# Exploring a nanobody interface on a bacterial resolvase

The target is a bacterial resolvase, possibly just one domain of it: MNNFRTYAYLRASTKEQNADRAKGSLQQFASEHNLVISTFFTENESGASIHRPELFRLLEIAQKGDIVLVEQIDRISRLKDDDWNSLKSIIKTKGLRVASLD

The starting binder is a 117-residue nanobody (VHH): EVQLVESGGGLVQPGGSLRLSCAASGGSISNSVMGWFRQAPGKEREFVAAISPSIGFTAYADSVKGRFTISADNSKNTAYLQMNSLKPEDTAVYYCAKIDAGDDDDWGQGTLVTVSS

Predicted complex (target, then binder):
């Protein structure tokens, strides 16, 4: 069964135009690779904070084989080292895949 | 290397409850992601639940959500899986794991849970 889902995750500042461009880029990448983005998760947080409620919601619903699609890997990896290691461990525990446009 | 020992498995009737324990030694679990997995005969091992106490994250497989609760007691260096409203489909060997971002995962020996009338 090839029913893994693709969830897009993006971080936006207060500038809505940057979010729209990111969604467009992610949608185009998904179309080119025969992926269907099930949900866009847009985070309004900035900086290295682990306070990422949209990312946590994504990680809660994602299942083994699902793809987390980001524009650049730093959208999920720009954290304090211990926090990033914890997120990598969660992704590994659930068997999720991370893909980036870069 | 962290050593993990599961306990609390057994035979239980449908609708019953069990609490599994995963006692760790040789390292602390307080900054770790701890997971519970299960494997029924003839099936692949599957994810059940995960907890990261340091970042306050828990997650569950859809098949157990609302029935199972993962927790950790850092003072006892132990993770727990409270299993309520058990069904025959929950019959499996349950494994505890300490998952590292690198290659050094630690796994317990497993504890058998049988749900049958």
């Amino acid at each position: 069964m090839n029913n893994f889902r693709t969830y897009a995750y993006l971080r936006a500042s207060t500038k809505e135009q940057n979010a729209d461009r990111a969604k467009g880029s992610l949608q185009q990448f998904a179309s080119e690779h025969n992926l269907v983005i099930s949900t866009f998760f847009t985070e309004n947080e900035s900086g290295a904070s682990i306070h990422r409620p949209e990312l946590f919601r994504l990680l809660e619903i994602a299942q083994k084989g699902d793809i987390v699609l980001v524009e650049q890997i730093d959208r999920i990896s720009r954290l304090k080292d211990d926090d990033w290691n914890s997120l990598k461990s969660i992704i590994k525990t659930k068997g999720l895949r991370v893909a980036s446009l870069d | 290397e962290v050593q993990l020992v599961e306990s609390g498995g057994g035979l239980v009737q449908p609708g019953g409850s069990l609490r599994l324990s995963c006692a760790a030694s040789g390292g602390s679990i307080s900054n770790s992601v701890m997971g519970w997995f299960r494997q029924a005969p003839g099936k692949e091992r599957e994810f059940v639940a995960a907890i990261s106490p340091s970042i306050g994250f828990t997650a569950y497989a859809d098949s157990v959500k609302g029935r199972f609760t993962i927790s950790a007691d850092n003072s006892k260096n132990t993770a727990y899986l409270q299993m309520n409203s058990l069904k025959p489909e929950d019959t499996a060997v349950y494994y505890c794991a300490k998952i590292d971002a690198g290659d050094d995962d630690d796994w317990g020996q497993g504890t058998l849970v049988t749900v049958s009338s």

Structures and effects on binding are all predictions from computer-built interfaces, not measurements. Residues are numbered sequentially along each chain, without an antibody numbering scheme.

The site is mostly helical, taking in target F56, L59, E60 and much of D82 to K94, plus loop residues I50 and Q63. The binder meets it with its three variable loops, CDR1 to CDR3, and part of its framework. Each round makes substitutions in the binder and compares the variant with the baseline, the best design so far.

## 1. What do A50P, I55F and F57Y do?

Result: The calculation strongly disfavors these CDR2 substitutions.

In the baseline, I55 packs against target I50, F56, S86 and I90, while F57 lies against target F56, L59, E60 and I90. A50 only grazes target T93. The variant has no reliable pose, so its contacts are unknown. A larger ring at 55, an added hydroxyl at 57 or a backbone-restricting proline could each disturb this largely hydrophobic patch.

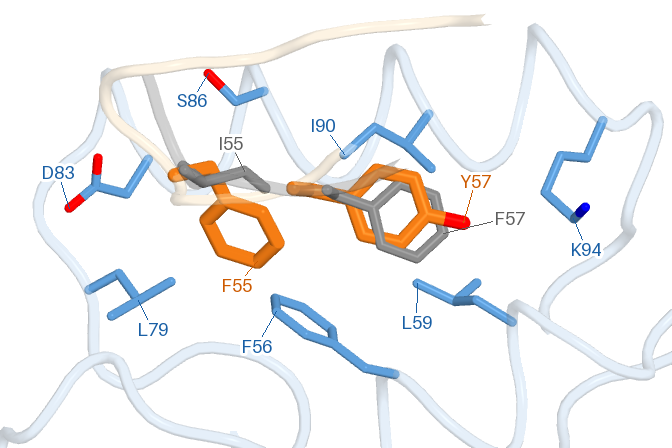
I55F and F57Y with target F56, L59, S86 and I90; in the close-ups, old side chains are gray, new ones orange and target residues blue. Only one of the repeated predictions is pictured each time, with dashes for its possible hydrogen bonds; the text counts only contacts that most of the models share.

## 2. How do I55A and D100Q fare?

Result: The pair scores far below the baseline.

Alanine removes most of the side chain that reaches target I50 and F56. In CDR3, D100 makes a backbone hydrogen bond with target K92, and glutamine removes a negative charge near that lysine. Either loss might matter, but the model cannot place the variant with confidence.

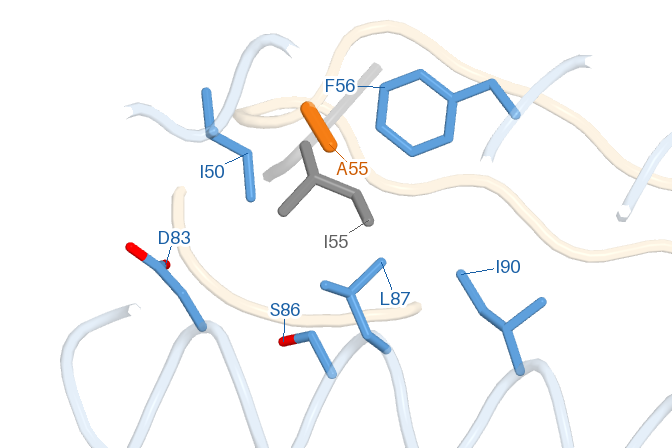
I55A with target I50, F56, S86 and I90.

## 3. What happens with I55Q and D105T?

Result: The combination is expected to hurt badly.

Glutamine brings a polar amide to the hydrophobic contact at 55, and threonine cannot keep the salt bridge between CDR3's D105 and target K92. Both are plausible costs, though no dependable pose emerges to show them.

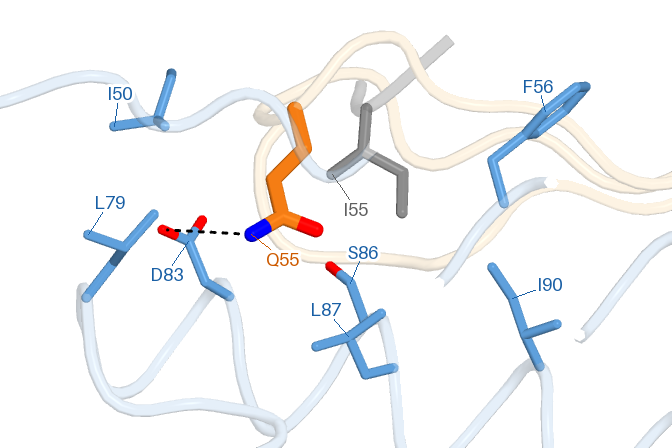
I55Q with target I50, F56, L79 and I90.

## 4. What about V33T, I55L and F57P?

Result: This variant falls far below the baseline in the calculation.

V33, in CDR1, rests on target S86, S89 and I90, and threonine makes it more polar. Leucine moves the branch point at 55, while proline removes the aromatic ring at 57. All three alter side chains around target I90, and the binder's placement becomes uncertain.

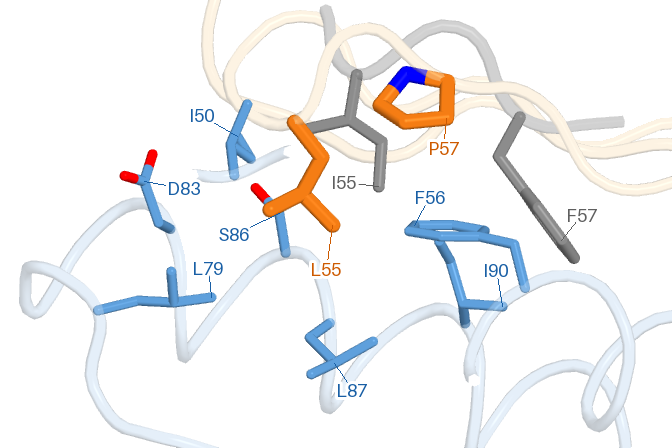
I55L and F57P with target I50, F56, S86 and I90.

## 5. What is the effect of S54A and F57Y?

Result: These CDR2 substitutions are heavily disfavored by the calculation.

One hydroxyl leaves S54, which only brushes target S86, and another joins the ring at 57. F57's more extensive packing makes it the likelier source of trouble, but that is an inference without a trustworthy pose.

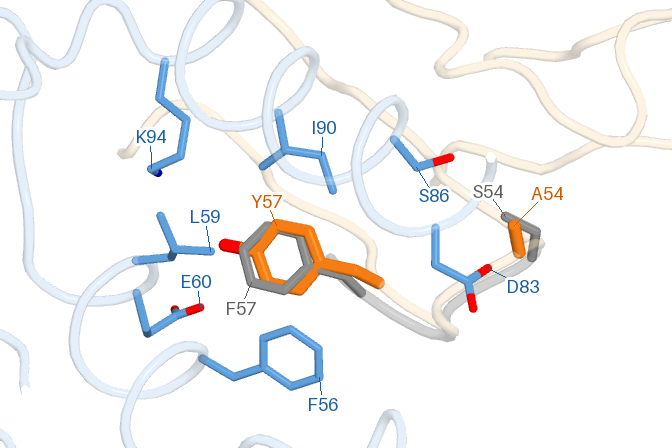
F57Y and S54A with target F56, L59, E60, S86 and I90.

## 6. How does the binder take I55Y and A101G?

Result: A large predicted loss follows.

Tyrosine is much bulkier than I55. In CDR3, A101 packs on target K88 and makes a backbone hydrogen bond with S89; glycine removes its methyl group and loosens the loop. The model settles on no convincing arrangement, leaving crowding and flexibility as possible causes.

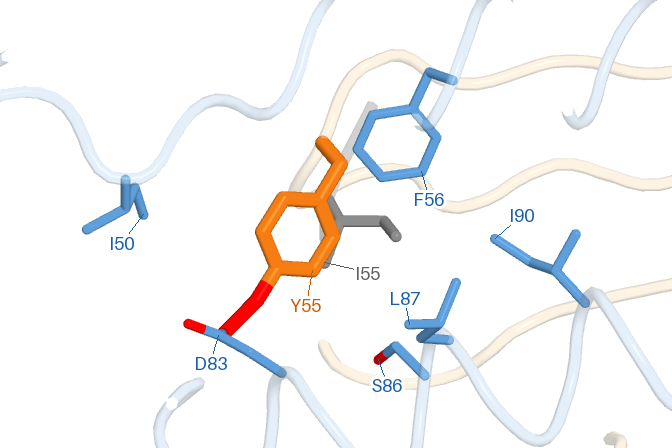
I55Y with target I50, F56, S86 and I90.

## 7. What comes of I55Y, F57L and I99A?

Result: The trio scores far below the baseline.

Both CDR2 side chains facing target F56 change shape. Alanine also trims CDR3's I99, which packs on target S89, K92 and T93 and makes a backbone hydrogen bond with S89. With no credible pose, the costs cannot be separated.

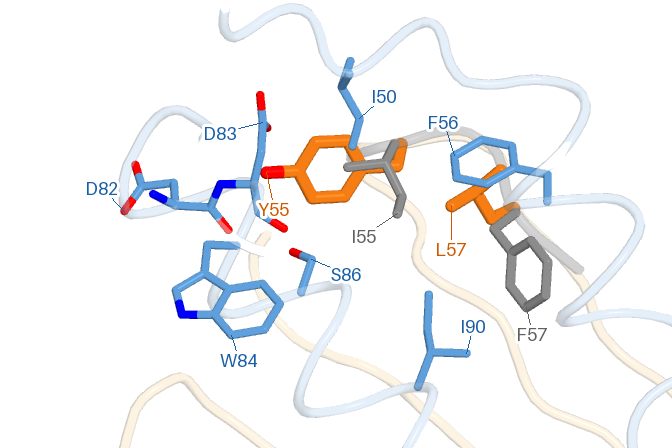
I55Y and F57L, laid onto the earlier design's pose, with target I50, F56, S86 and I90.

## 8. What do I55V, I99V and G102D change?

Result: The variant scores about level with the baseline, so the starting design stays.

V55 keeps target I50 and F56 but loses S86 and I90. V99 keeps target K92 and T93 but loses S89. In CDR3, G102's backbone hydrogen bond with target K92 gives way to a salt bridge between D102 and target K88. Nearby, binder V33 trades target S86 for T93, and binder S52 picks up I90.

Valine branches close to the backbone, as isoleucine does, which may explain why it is tolerated. The new salt bridge could also be offsetting lost packing.

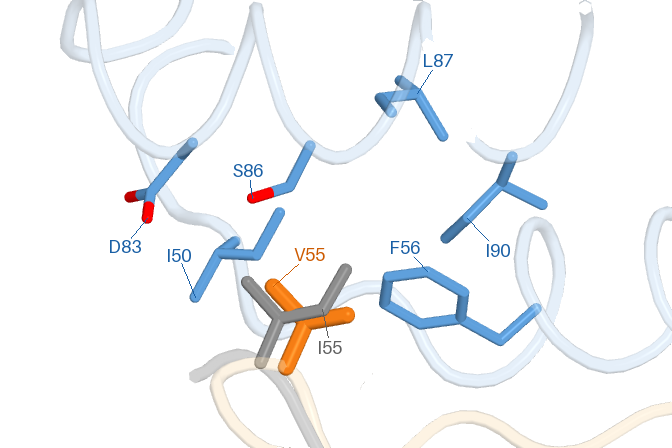
I55V with target I50, F56, S86 and I90.

## 9. Where do A59E, D100W and D103W lead?

Result: The calculation disfavors them by a wide margin.

CDR2's small A59 packs on target K94, and glutamate adds both length and charge there. In CDR3, D100 bonds to target K92 and D103 sits at the edge of it. Tryptophans replace those acids with bulk, plausibly a poor match for a lysine-rich surface, though the pose is too uncertain to tell.

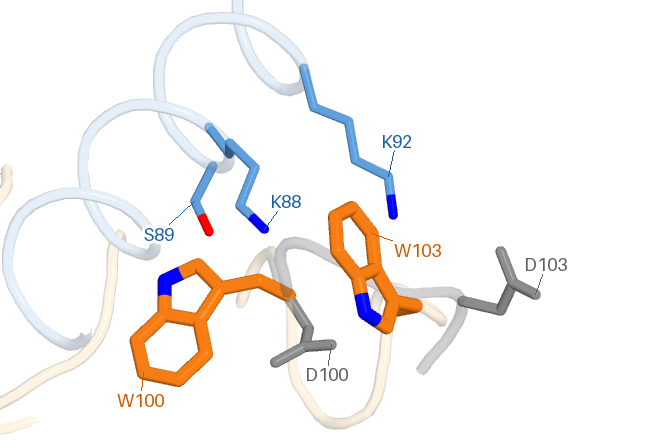
D103W and D100W, laid onto the earlier design's pose, with target K88, S89 and K92.

## 10. How do A59N, A101H and D103E compare?

Result: They are expected to hurt.

N59 keeps alanine's packing on target K94 and adds hydrogen bonds to K94 and the backbone of target L59. H101 retains the contacts with target K88 and S89 and also reaches N85. E103, like the aspartate, hardly meets target K92. These contacts do not explain the drop, a reminder that extra hydrogen bonds need not improve a design.

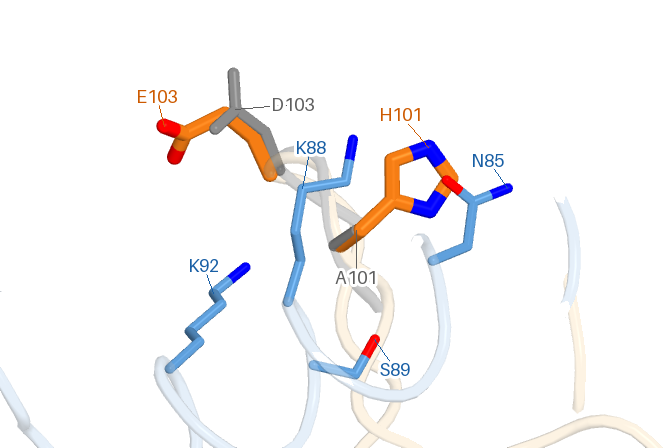
A101H and D103E with target N85, K88, S89 and K92.

## 11. What follows from S54V, A101P and G102D?

Result: The calculation favors this set, and it becomes the baseline.

Where serine only brushed target S86, V54 packs on D82 and S86. P101 keeps target K88 and adds N85, giving up the backbone hydrogen bond with S89. D102 again swaps glycine's bond with target K92 for a salt bridge to K88. Binder S52 gains a hydrogen bond to target S86, while I99 loses its backbone bond with S89 and its packing on T93.

Fuller packing, a stiffer CDR3 and complementary charge may all contribute; none is tested alone.

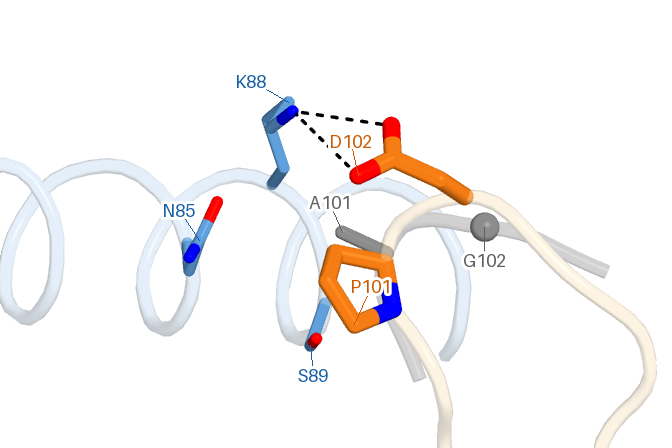
A101P and G102D with target N85, K88 and S89.

## 12. What do V54H and I99N bring?

Result: The pair scores below the new baseline.

H54 keeps target D82 and hydrogen-bonds to D83, but leaves S86. N99 still packs on target S89 and K92 and adds a hydrogen bond to S89. Binder S52 loses its bond to target S86, and V33 shifts from S86 to T93. The new polar contacts may not repay this retreat from S86.

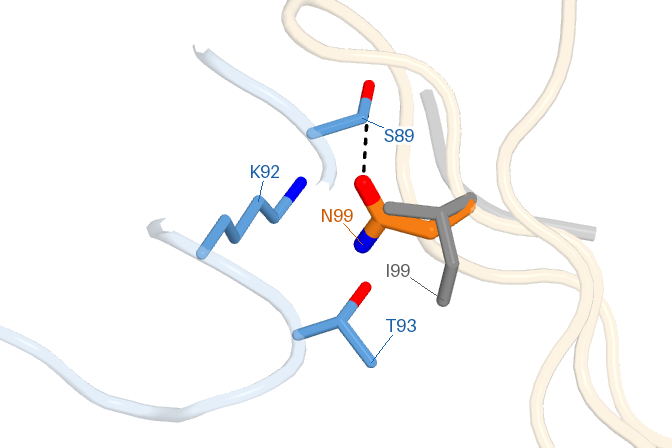
I99N with target S89, K92 and T93.

## 13. How do F57Y and D102G play out?

Result: Together they are expected to hurt substantially.

Y57 retains target F56, L59 and I90 but loses E60. G102 gives up the salt bridge to target K88 and makes no lasting contact. Other binder contacts go too: F47 with target K94, I55 with S86 and D62 with Q63. In exchange, S52 meets target I90, V54 meets D83 and I99 regains its backbone bond with S89. The spread of changes suggests a shifted fit, which either substitution could cause.

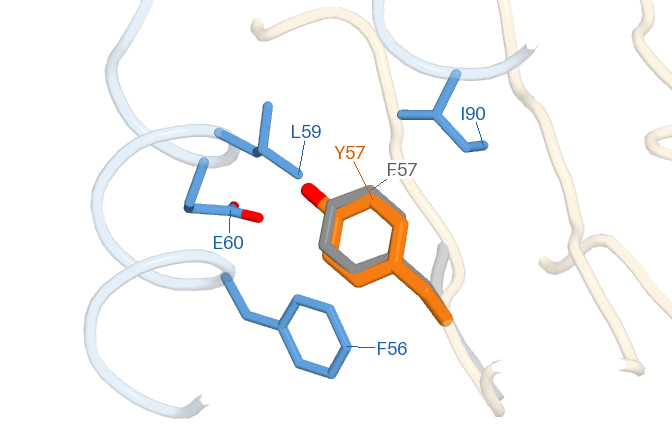
F57Y with target F56, L59, E60 and I90.

## 14. What happens under I99L, P101S and D102G?

Result: This CDR3 set is strongly disfavored by the calculation.

L99 packs on target T93 instead of S89 and K92. S101 keeps target K88 and makes a backbone bond with S89, but loses N85. G102 trades the K88 salt bridge for a backbone bond with target K92, while binder D103 loses its own. Removing proline and restoring glycine probably loosens the loop as well as costing a charge pair.

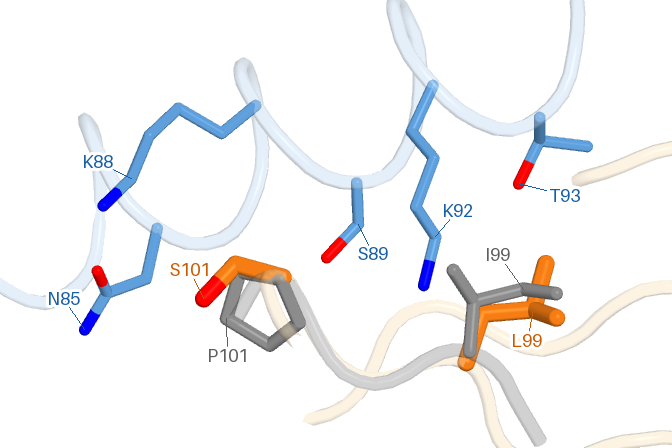
P101S and I99L with target N85, K88, S89, K92 and T93.

## 15. What is the effect of A50S, D100E and P101L?

Result: The variant lands far below the baseline in the calculation.

Serine adds polarity where A50 skims target I90 and T93. Glutamate keeps D100's charge near target K92 but lengthens the side chain, and leucine replaces the rigid proline against target N85 and K88. No firm pose is found, so the cause remains open.

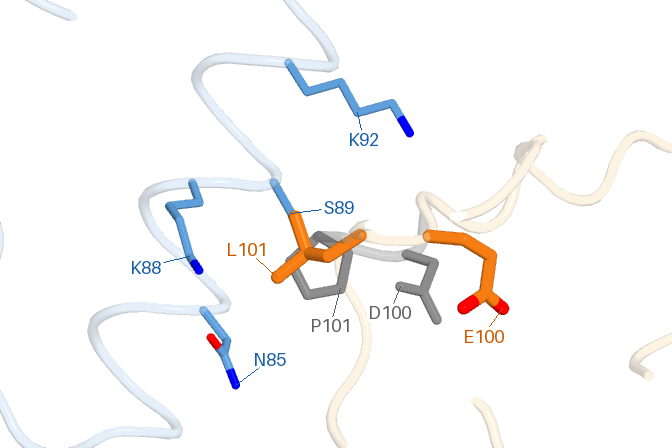
P101L and D100E with target N85, K88, S89 and K92.

## 16. How do A50G, F57L and D105A fare?

Result: They are expected to hurt considerably.

Each trims a side chain: the methyl near target I90 and T93, the ring against target F56 and L59, and the acid paired with target K92. Lost packing and charge are reasonable suspects, although the model offers no reliable geometry.

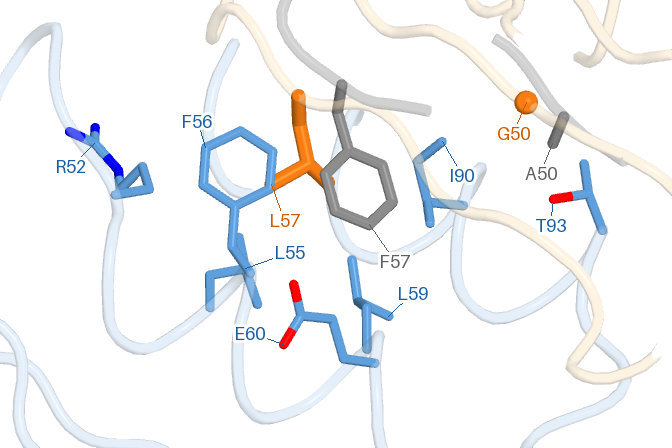
F57L and A50G with target F56, L59, E60, I90 and T93.

## 17. What do P53Q and G56R do?

Result: The pair scores above the baseline and is carried forward.

Neither CDR2 position makes a persistent target contact before or after, so contacts do not explain the gain. Replacing proline and glycine changes a loop's backbone preferences, which might affect how it presents V54, I55 and F57.

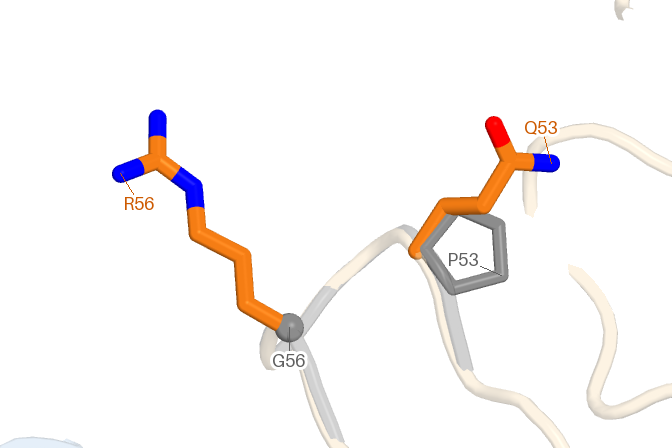
P53Q and G56R, with no target residue close enough to be drawn.

## The final design

The best design combines S54V, A101P and G102D with P53Q and G56R: EVQLVESGGGLVQPGGSLRLSCAASGGSISNSVMGWFRQAPGKEREFVAAISQVIRFTAYADSVKGRFTISADNSKNTAYLQMNSLKPEDTAVYYCAKIDPDDDDDWGQGTLVTVSS

It scores far above the start, and its predicted interface is moderately confident.

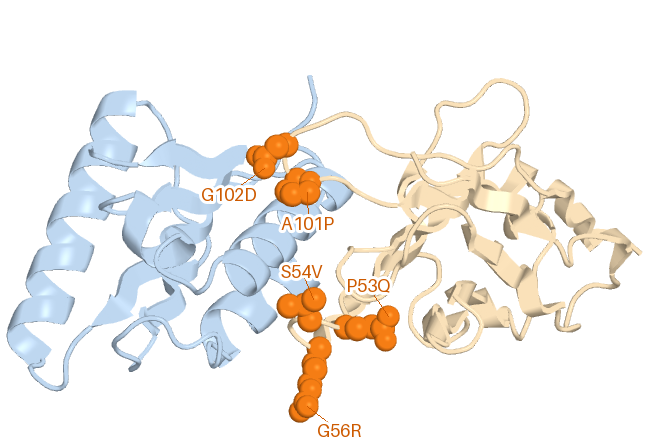
The whole final complex, with the target pale blue, the binder pale orange and side chains that differ from the start as orange spheres.

## What this target wants

Every round combines substitutions, so these preferences are inferred from patterns.

On the hydrophobic patch of target I50, F56, L59 and I90, the predictions favor isoleucine at binder position 55 and phenylalanine at 57. Valine is tolerated at 55 in one combination; every other replacement at either position belongs to a variant scoring far lower.

Along the target helix from D82 to K94, they favor compact nonpolar side chains: V33 and V54 at S86, I99 at S89 and P101 at N85 and K88. Binder S52 adds a hydrogen bond to target S86. In the framework, F37 and F47 cover target T93, and D62 bonds to target Q63.

Beside the target's lysines, they favor an acidic CDR3, with D102 paired to K88, D105 paired to K92, and D100 and D103 making backbone hydrogen bonds with K92. Away from direct contact, binder Q53 and R56 are favored as a pair.

The predictions argue against rings or polar groups at 55, replacing F57 or A50, stripping CDR3 of its aspartates, and trading close packing for extra hydrogen bonds.